Student: What is the target, and where does the binder sit?

Tutor: It is a DUF255 domain-containing protein from Aquificaceae, possibly just one domain. The binder, an antibody Fv, covers a helical patch and neighboring loops. All structures and outcomes here are model predictions, and experiments might disagree.

Student: Here is the target: MGVVLGLLLVLSVVFSESRWYPNIEEGLRVAREEGKLVLFYFYEEGCSYCKYMEEVVFVDPHVSDLMERSFVVIPVDTEDPPPDLDKRFRVFGTPTFFIYDALKGKVIMEIVGMHESDIFLRLLKRACAKVEVRAC

And the starting binder: VH: EVQLVESGGGLVQPGGSLRLSCAASGFTSKVYFMHWVRQAPGKGLEWVAAIDPRIGITYYADSVKGRFTISADTSKNTAYLQMNSLRAEDTAVYYCSRAENDLHLSVWGQGTLVTVSS VL: DIQMTQSPSSLSASVGDRVTITCRASQDIKDYLAWYQQKPGKAPKLLIYSATTLQSGVPSRFSGSRSGTDFTLTISSLQPEDFATYYCQQTLSLRFTFGQGTKVEIK

Predicted starting complex, target first:
Amino acid sequence: MGVVLGLLLVLSVVFSESRWYPNIEEGLRVAREEGKLVLFYFYEEGCSYCKYMEEVVFVDPHVSDLMERSFVVIPVDTEDPPPDLDKRFRVFGTPTFFIYDALKGKVIMEIVGMHESDIFLRLLKRACAKVEVRAC
Amino acid sequence: EVQLVESGGGLVQPGGSLRLSCAASGFTSKVYFMHWVRQAPGKGLEWVAAIDPRIGITYYADSVKGRFTISADTSKNTAYLQMNSLRAEDTAVYYCSRAENDLHLSVWGQGTLVTVSS
Amino acid sequence: DIQMTQSPSSLSASVGDRVTITCRASQDIKDYLAWYQQKPGKAPKLLIYSATTLQSGVPSRFSGSRSGTDFTLTISSLQPEDFATYYCQQTLSLRFTFGQGTKVEIK
Repeated sequence: MGVVLGLLLVLSVVFSESRWYPNIEEGLRVAREEGKLVLFYFYEEGCSYCKYMEEVVFVDPHVSDLMERSFVVIPVDTEDPPPDLDKRFRVFGTPTFFIYDALKGKVIMEIVGMHESDIFLRLLKRACAKVEVRAC
Repeated sequence: EVQLVESGGGLVQPGGSLRLSCAASGFTSKVYFMHWVRQAPGKGLEWVAAIDPRIGITYYADSVKGRFTISADTSKNTAYLQMNSLRAEDTAVYYCSRAENDLHLSVWGQGTLVTVSS
Repeated sequence: DIQMTQSPSSLSASVGDRVTITCRASQDIKDYLAWYQQKPGKAPKLLIYSATTLQSGVPSRFSGSRSGTDFTLTISSLQPEDFATYYCQQTLSLRFTFGQGTKVEIK
């Protein structure tokens, strides 16, 4: 299958297929089954900082490796949010991330705005260090 | 109408301190970066520092790290550059600039001159 | 840090000339490059961002292009108001770096 660059990709290389779940209930189920955290990624069309995260940060080998091993990504279009989105997830700008423990139903961390790869990697590691989730 | 206005430049002795301010008006985005860029007389542009005001993360050029501190007060729509241990090579026009919902520097202030001389 | 090598450092041209200015990045920066124009005593003005996108209000005689790590600013027909110094800037890393500048002077 062809690779579509960017976040909202329907048919991406193995890389996107393994951890990106636009359907919230499916993403939560996979996170529980695989013992992973959920990374909610709030984005919108035309967001230059979102494009930076997608083109530069998410493809960084260290970030990508940790995200694949320890996280299930649920992308949320702030301009067309799914109706079953929990009201706790309110954002005032994009990108915004919530790291969520699906077993305990708790938000572990909120990450507001664009972050470079090394900083984003450290934030993901810090979130894993706060929990007893199996894949952390 | 968006605007950035710097203030606080002046003459200071080597080893002295000075605080620059950058007052912003007319902006509506809450996701942005503030930058300081300087230009020594007759020289090119040199980036100095950046801050994401929402989370307080900061970045510094090696030439100023440990001596300068960038900060922001979002309630006043103002960014600051605290300059300590000033040297003659810090003499420049200091511009503030804003990367509003993008990475490039689309809005610039008029600049404020800092002169470090005995 | 990412080094930006800009050439030439100066050039002389006549009104109506096609002018090209080159900027080379020390590593892959994708399209994260901006061009600025600066006139004496004034703040820089953004011309182009994302390597090729013209800023609103900038005349269409300005254009940008990319080939790998080489970036070019072109002025297709130089006008009297275009005599200025031009800077490239990488925007991939938030530790921004500028090229050293190119002064475009009247011949």

Tutor: Numbering runs sequentially along each chain, with HC for heavy and LC for light. Each variant is compared with the template, the best design so far.

Student: Do HC aspartate 102 to asparagine, LC tyrosine 32 to phenylalanine and LC leucine 92 to tyrosine make binding firmer?

Tutor: No, it is predicted to be far weaker, with no reliable pose. In the template, HC Asp102 hydrogen-bonds to target Ser48 and LC Tyr32 to target Glu55. Losing the charge and the hydroxyl may undermine both bonds.

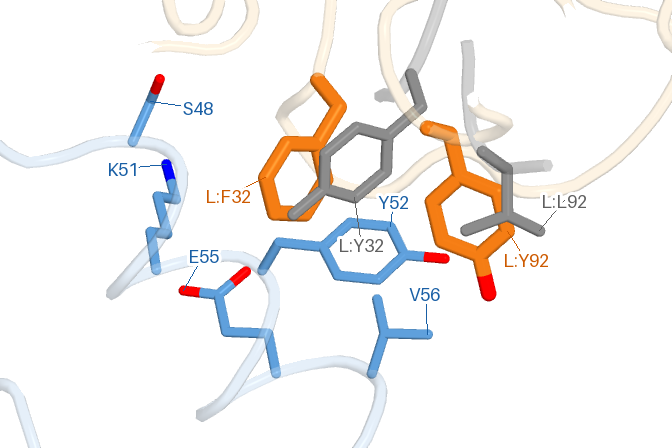
LC tyrosine 32 to phenylalanine and leucine 92 to tyrosine near target Tyr52, Glu55 and Val56, with old side chains gray, new ones orange and target residues blue. The close-ups each come from a single predicted structure, whose polar contacts are dashed; the discussion ignores those that don't recur across predictions.

Student: Is binding better after HC valine 31 to histidine, isoleucine 57 to threonine and leucine 103 to isoleucine?

Tutor: It is predicted to be much worse, and the placement is uncertain. The original residues touch target Tyr49 and Gly93, Ile119, and Tyr49, Tyr52 and Met114, respectively. Added polarity and altered branching may spoil this hydrophobic fit.

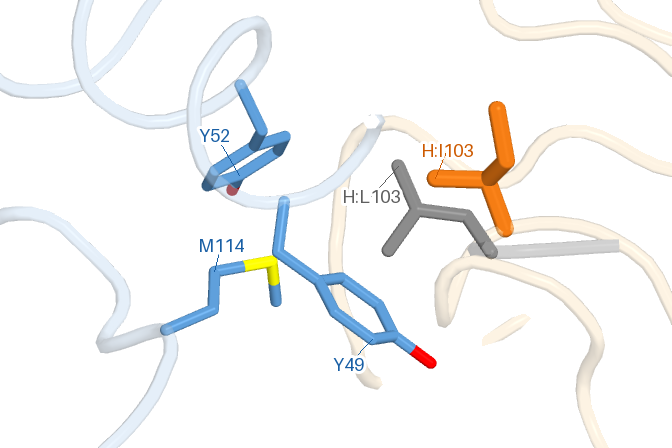
HC leucine 103 to isoleucine, overlaid on the template pose, with target Tyr49, Tyr52 and Met114.

Student: Are HC isoleucine 55 to valine, HC aspartate 102 to methionine and LC leucine 92 to tyrosine likely to be harmful?

Tutor: Yes, severely, by prediction. HC Val55 still touches target Val112, and LC Tyr92 retains target Tyr52 and Val56. HC Met102 keeps the backbone bond to target Tyr49 but loses Ser48, making it the main suspect.

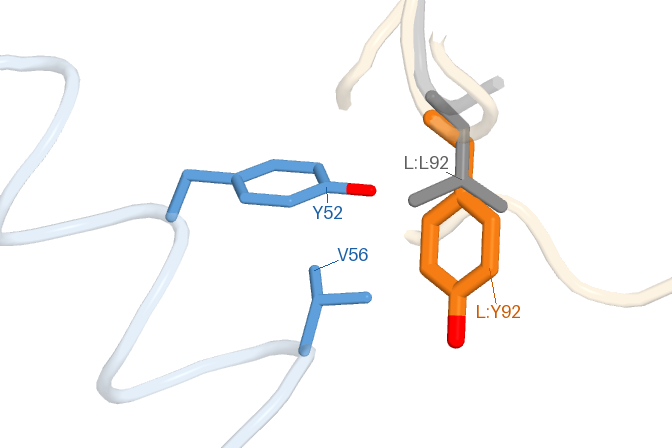
LC leucine 92 to tyrosine beside target Tyr52 and Val56.

Student: What would you expect from HC valine 31 to isoleucine with LC leucine 92 to phenylalanine?

Tutor: Expect stronger binding; this becomes the template. HC Ile31, in CDR-H1, keeps target Tyr49 and Gly93 and adds Thr94 and Gly113, while LC Phe92 repeats leucine's contacts. The extra carbon at HC 31 may fill the space better, though neither mutation appears alone.

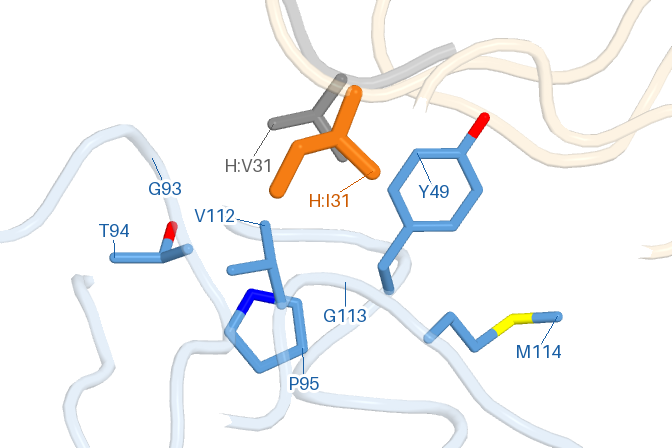
HC valine 31 to isoleucine among target Tyr49, Gly93, Thr94 and Gly113.

Student: Would HC phenylalanine 33 to asparagine and isoleucine 57 to leucine be worth keeping?

Tutor: No, predicted binding declines sharply, leaving no trustworthy pose. HC Phe33 rests against target Tyr49 and Met114, a surface that small, polar asparagine probably cannot cover. Leucine may also fit target Ile119 differently.

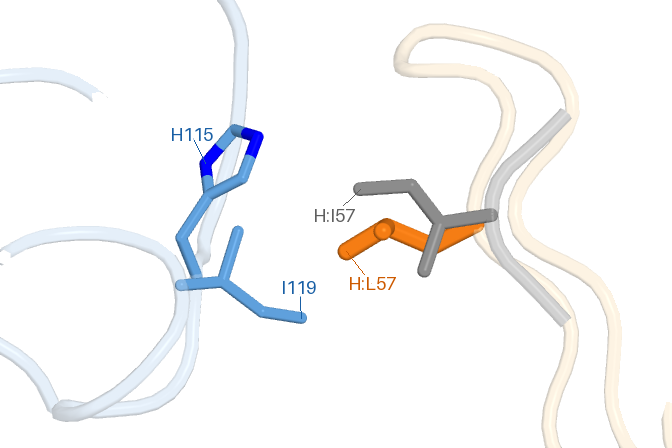
HC isoleucine 57 to leucine, overlaid on the template pose, near target His115 and Ile119.

Student: Any penalty from HC lysine 30 to asparagine, HC arginine 54 to tyrosine and LC leucine 94 to serine?

Tutor: Yes, a large predicted penalty, with the pose unresolved. Both original HC residues lean on target Phe92, while LC Leu94 lies against target Met114 and Glu116. Serine could keep the backbone bond to Glu116, but offers little nonpolar surface.

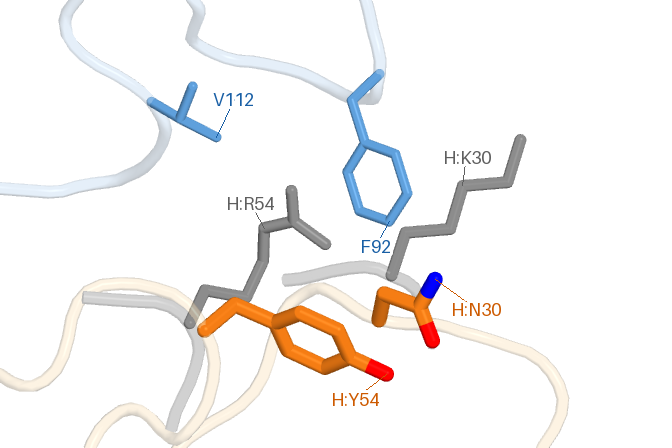
HC arginine 54 to tyrosine and lysine 30 to asparagine, overlaid on the template pose, near target Phe92 and Val112.

Student: Is the target held more firmly with HC isoleucine 31 to histidine and phenylalanine 33 to tryptophan?

Tutor: No, far less firmly in the model, which finds no dependable arrangement. Both original side chains press on target Tyr49, so a polar ring and a larger ring may crowd that spot.

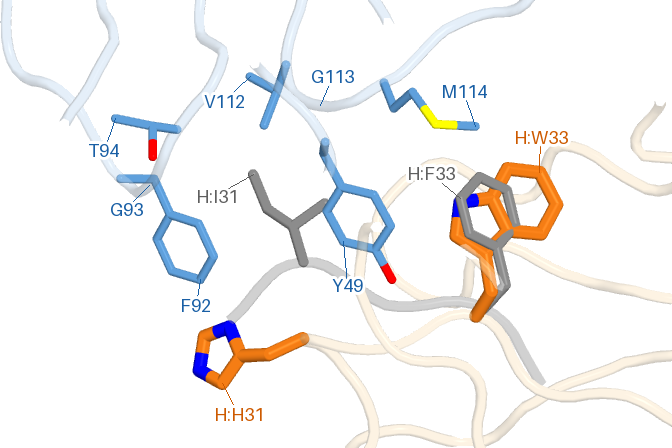
HC isoleucine 31 to histidine and phenylalanine 33 to tryptophan, overlaid on the template pose, around target Tyr49, Gly93 and Met114.

Student: Is binding better after HC tyrosine 32 to phenylalanine, HC tyrosine 59 to phenylalanine and LC tyrosine 32 to aspartate?

Tutor: No, it is computed to be much worse, without a convincing pose. The HC tyrosines graze target Tyr49 and contact Ile119, respectively. LC Asp32 looks more disruptive, removing a ring from target Tyr52 and Val56 and putting negative charge near Glu55.

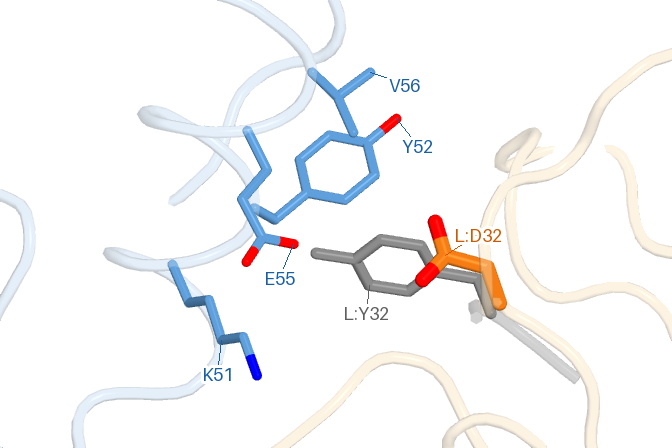
LC tyrosine 32 to aspartate, overlaid on the template pose, near target Tyr52, Glu55 and Val56.

Student: Are HC phenylalanine 33 to tyrosine and LC tyrosine 32 to phenylalanine likely to hurt?

Tutor: Yes, the predicted harm is large and the pose unreliable. One mutation adds a hydroxyl by target Tyr49 and Met114, where burial could be costly. The other removes the hydroxyl that can bond to target Glu55. Either could be responsible.

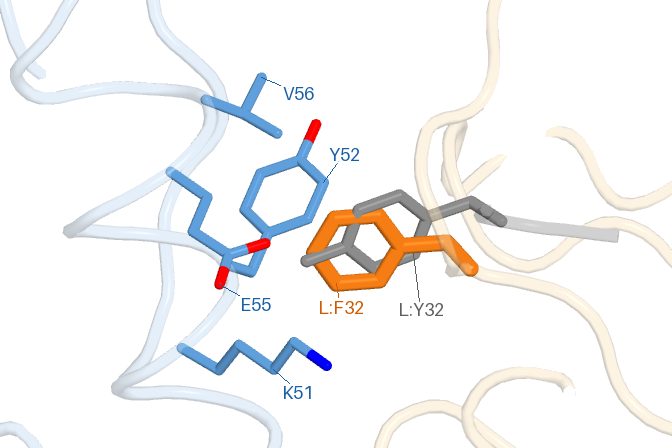
LC tyrosine 32 to phenylalanine near target Tyr52, Glu55 and Val56.

Student: What should I expect from LC tyrosine 32 to tryptophan and leucine 94 to tyrosine?

Tutor: Expect much weaker binding, with no settled placement. Tryptophan may not reproduce tyrosine's bond to target Glu55, and a ring at LC 94 may be too bulky against target Met114 and Glu116.

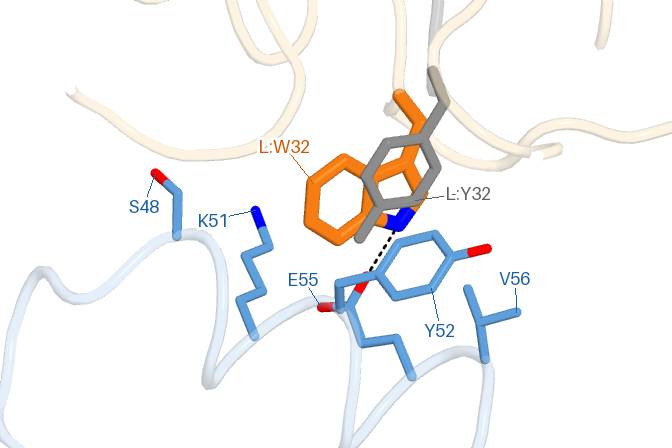
LC tyrosine 32 to tryptophan near target Lys51, Tyr52, Glu55 and Val56.

Student: Are HC isoleucine 31 to leucine, HC arginine 54 to asparagine and LC phenylalanine 92 to leucine worth adopting?

Tutor: Yes, predicted binding improves, and all three enter the template. HC Leu31 trades target Gly113 for Phe92 while keeping Tyr49, Gly93 and Thr94. HC Asn54 still touches target Phe92, and the restored LC Leu92 keeps target Tyr52 and Val56. Leucine meeting an aromatic ring could explain the gain, but the credit cannot be separated.

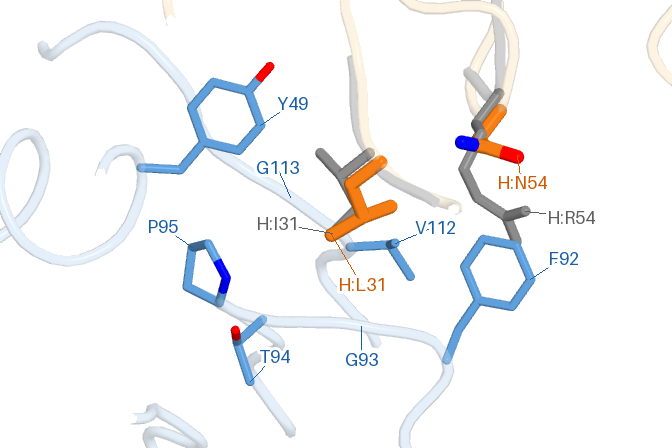
HC isoleucine 31 to leucine and arginine 54 to asparagine near target Tyr49, Phe92, Gly93 and Thr94.

Student: Any penalty from HC asparagine 101 to serine and LC serine 93 to arginine?

Tutor: Yes, a heavy one is predicted, and the pose becomes uncertain. HC Asn101 only brushes target Ser48 and Tyr49, and LC Ser93 target Glu116, so contacts don't explain it. Perhaps these residues support their CDR3 loops.

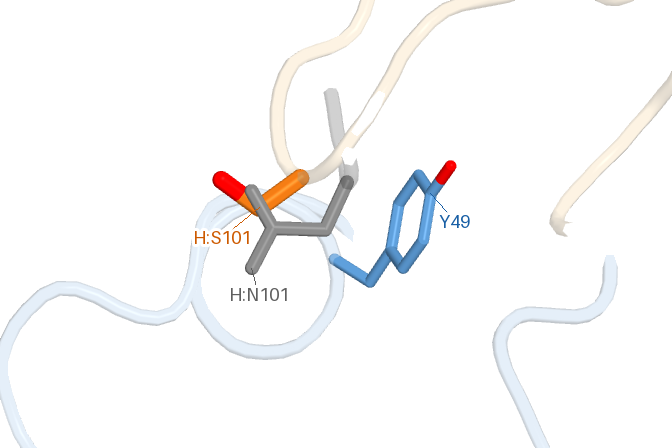
HC asparagine 101 to serine, overlaid on the template pose, beside target Tyr49.

Student: Do HC leucine 31 to threonine, LC tyrosine 32 to lysine and LC leucine 94 to histidine tighten the hold?

Tutor: No, the modelled hold is far looser, with no credible pose. All three put polar groups where the template covers hydrophobic target residues: Phe92, Val56 and Met114, respectively. Lysine might pair with target Glu55, but cannot supply a ring.

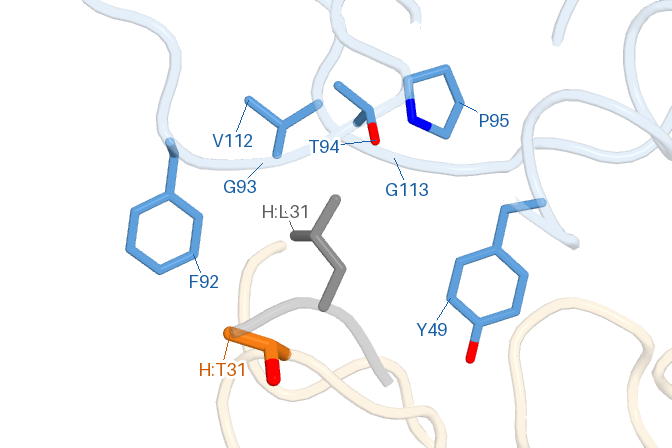
HC leucine 31 to threonine, overlaid on the template pose, among target Tyr49, Phe92, Gly93 and Thr94.

Student: Is binding better after HC leucine 103 to glutamine and LC serine 93 to asparagine?

Tutor: No, it is predicted to be far worse, and the arrangement is doubtful. HC Leu103 nestles among target Tyr49, Tyr52 and Met114, probably a poor home for an amide. LC Ser93 has little direct contact to lose.

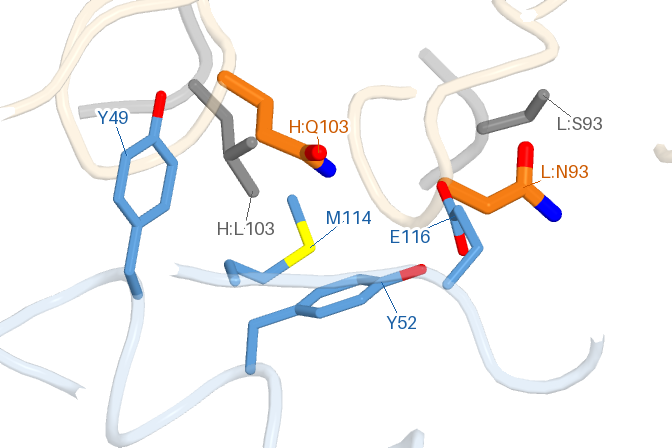
HC leucine 103 to glutamine and LC serine 93 to asparagine, with target Tyr49, Tyr52, Met114 and Glu116.

Student: Are HC leucine 31 to threonine and LC leucine 92 to valine likely to be harmful?

Tutor: Yes, very harmful by prediction, with no secure pose. Threonine is shorter and more polar than the leucine against target Tyr49 and Phe92, and valine may fall short of target Val56.

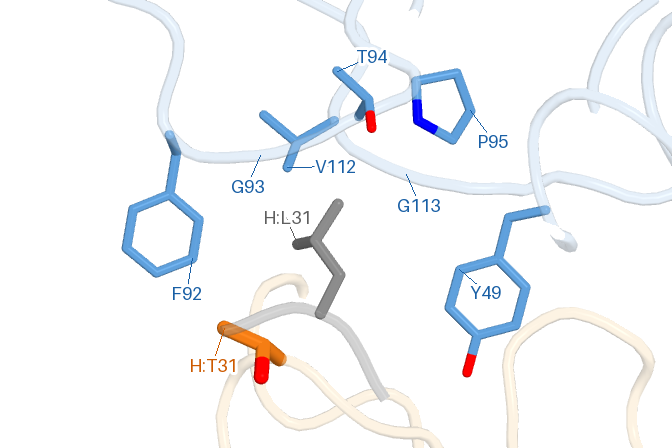
HC leucine 31 to threonine, overlaid on the template pose, near target Tyr49, Phe92 and Thr94.

Student: Which design is best overall?

Tutor: The one differing from the start by HC valine 31 to leucine and arginine 54 to asparagine. It is predicted to bind better, with a confidently modelled interface.

Its sequence is: VH: EVQLVESGGGLVQPGGSLRLSCAASGFTSKLYFMHWVRQAPGKGLEWVAAIDPNIGITYYADSVKGRFTISADTSKNTAYLQMNSLRAEDTAVYYCSRAENDLHLSVWGQGTLVTVSS VL: DIQMTQSPSSLSASVGDRVTITCRASQDIKDYLAWYQQKPGKAPKLLIYSATTLQSGVPSRFSGSRSGTDFTLTISSLQPEDFATYYCQQTLSLRFTFGQGTKVEIK

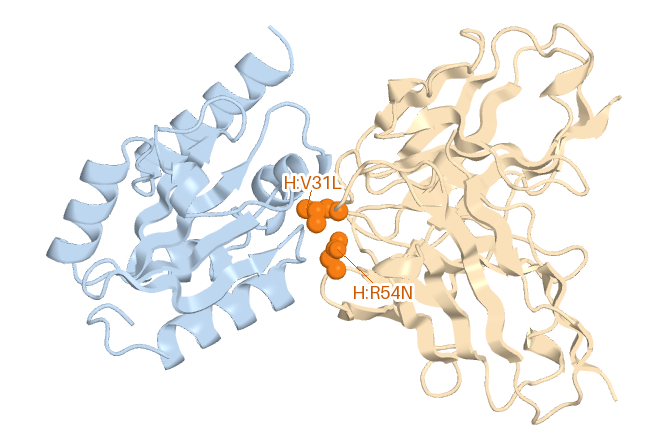
The whole final complex, target pale blue and binder pale orange, with side chains that differ from the start as orange spheres.

Student: So what does this target want?

Tutor: The predictions favor hydrophobic cover for target Tyr49, Tyr52, Phe92 and Met114, shared among leucine at HC 31, phenylalanine at HC 33, and leucines at HC 103 and LC 94. HC Ile57 covers target Ile119, and leucine or phenylalanine at LC 92 covers target Val56.

They also favor two polar anchors: HC Asp102 for target Ser48, and LC Tyr32, whose ring lies against target Tyr52 while it hydrogen-bonds to Glu55.

The changes to avoid appear to be polar side chains at the hydrophobic positions, larger rings at HC 33 or LC 94, and replacing either anchor. Because every variant combines mutations, these preferences remain inferences.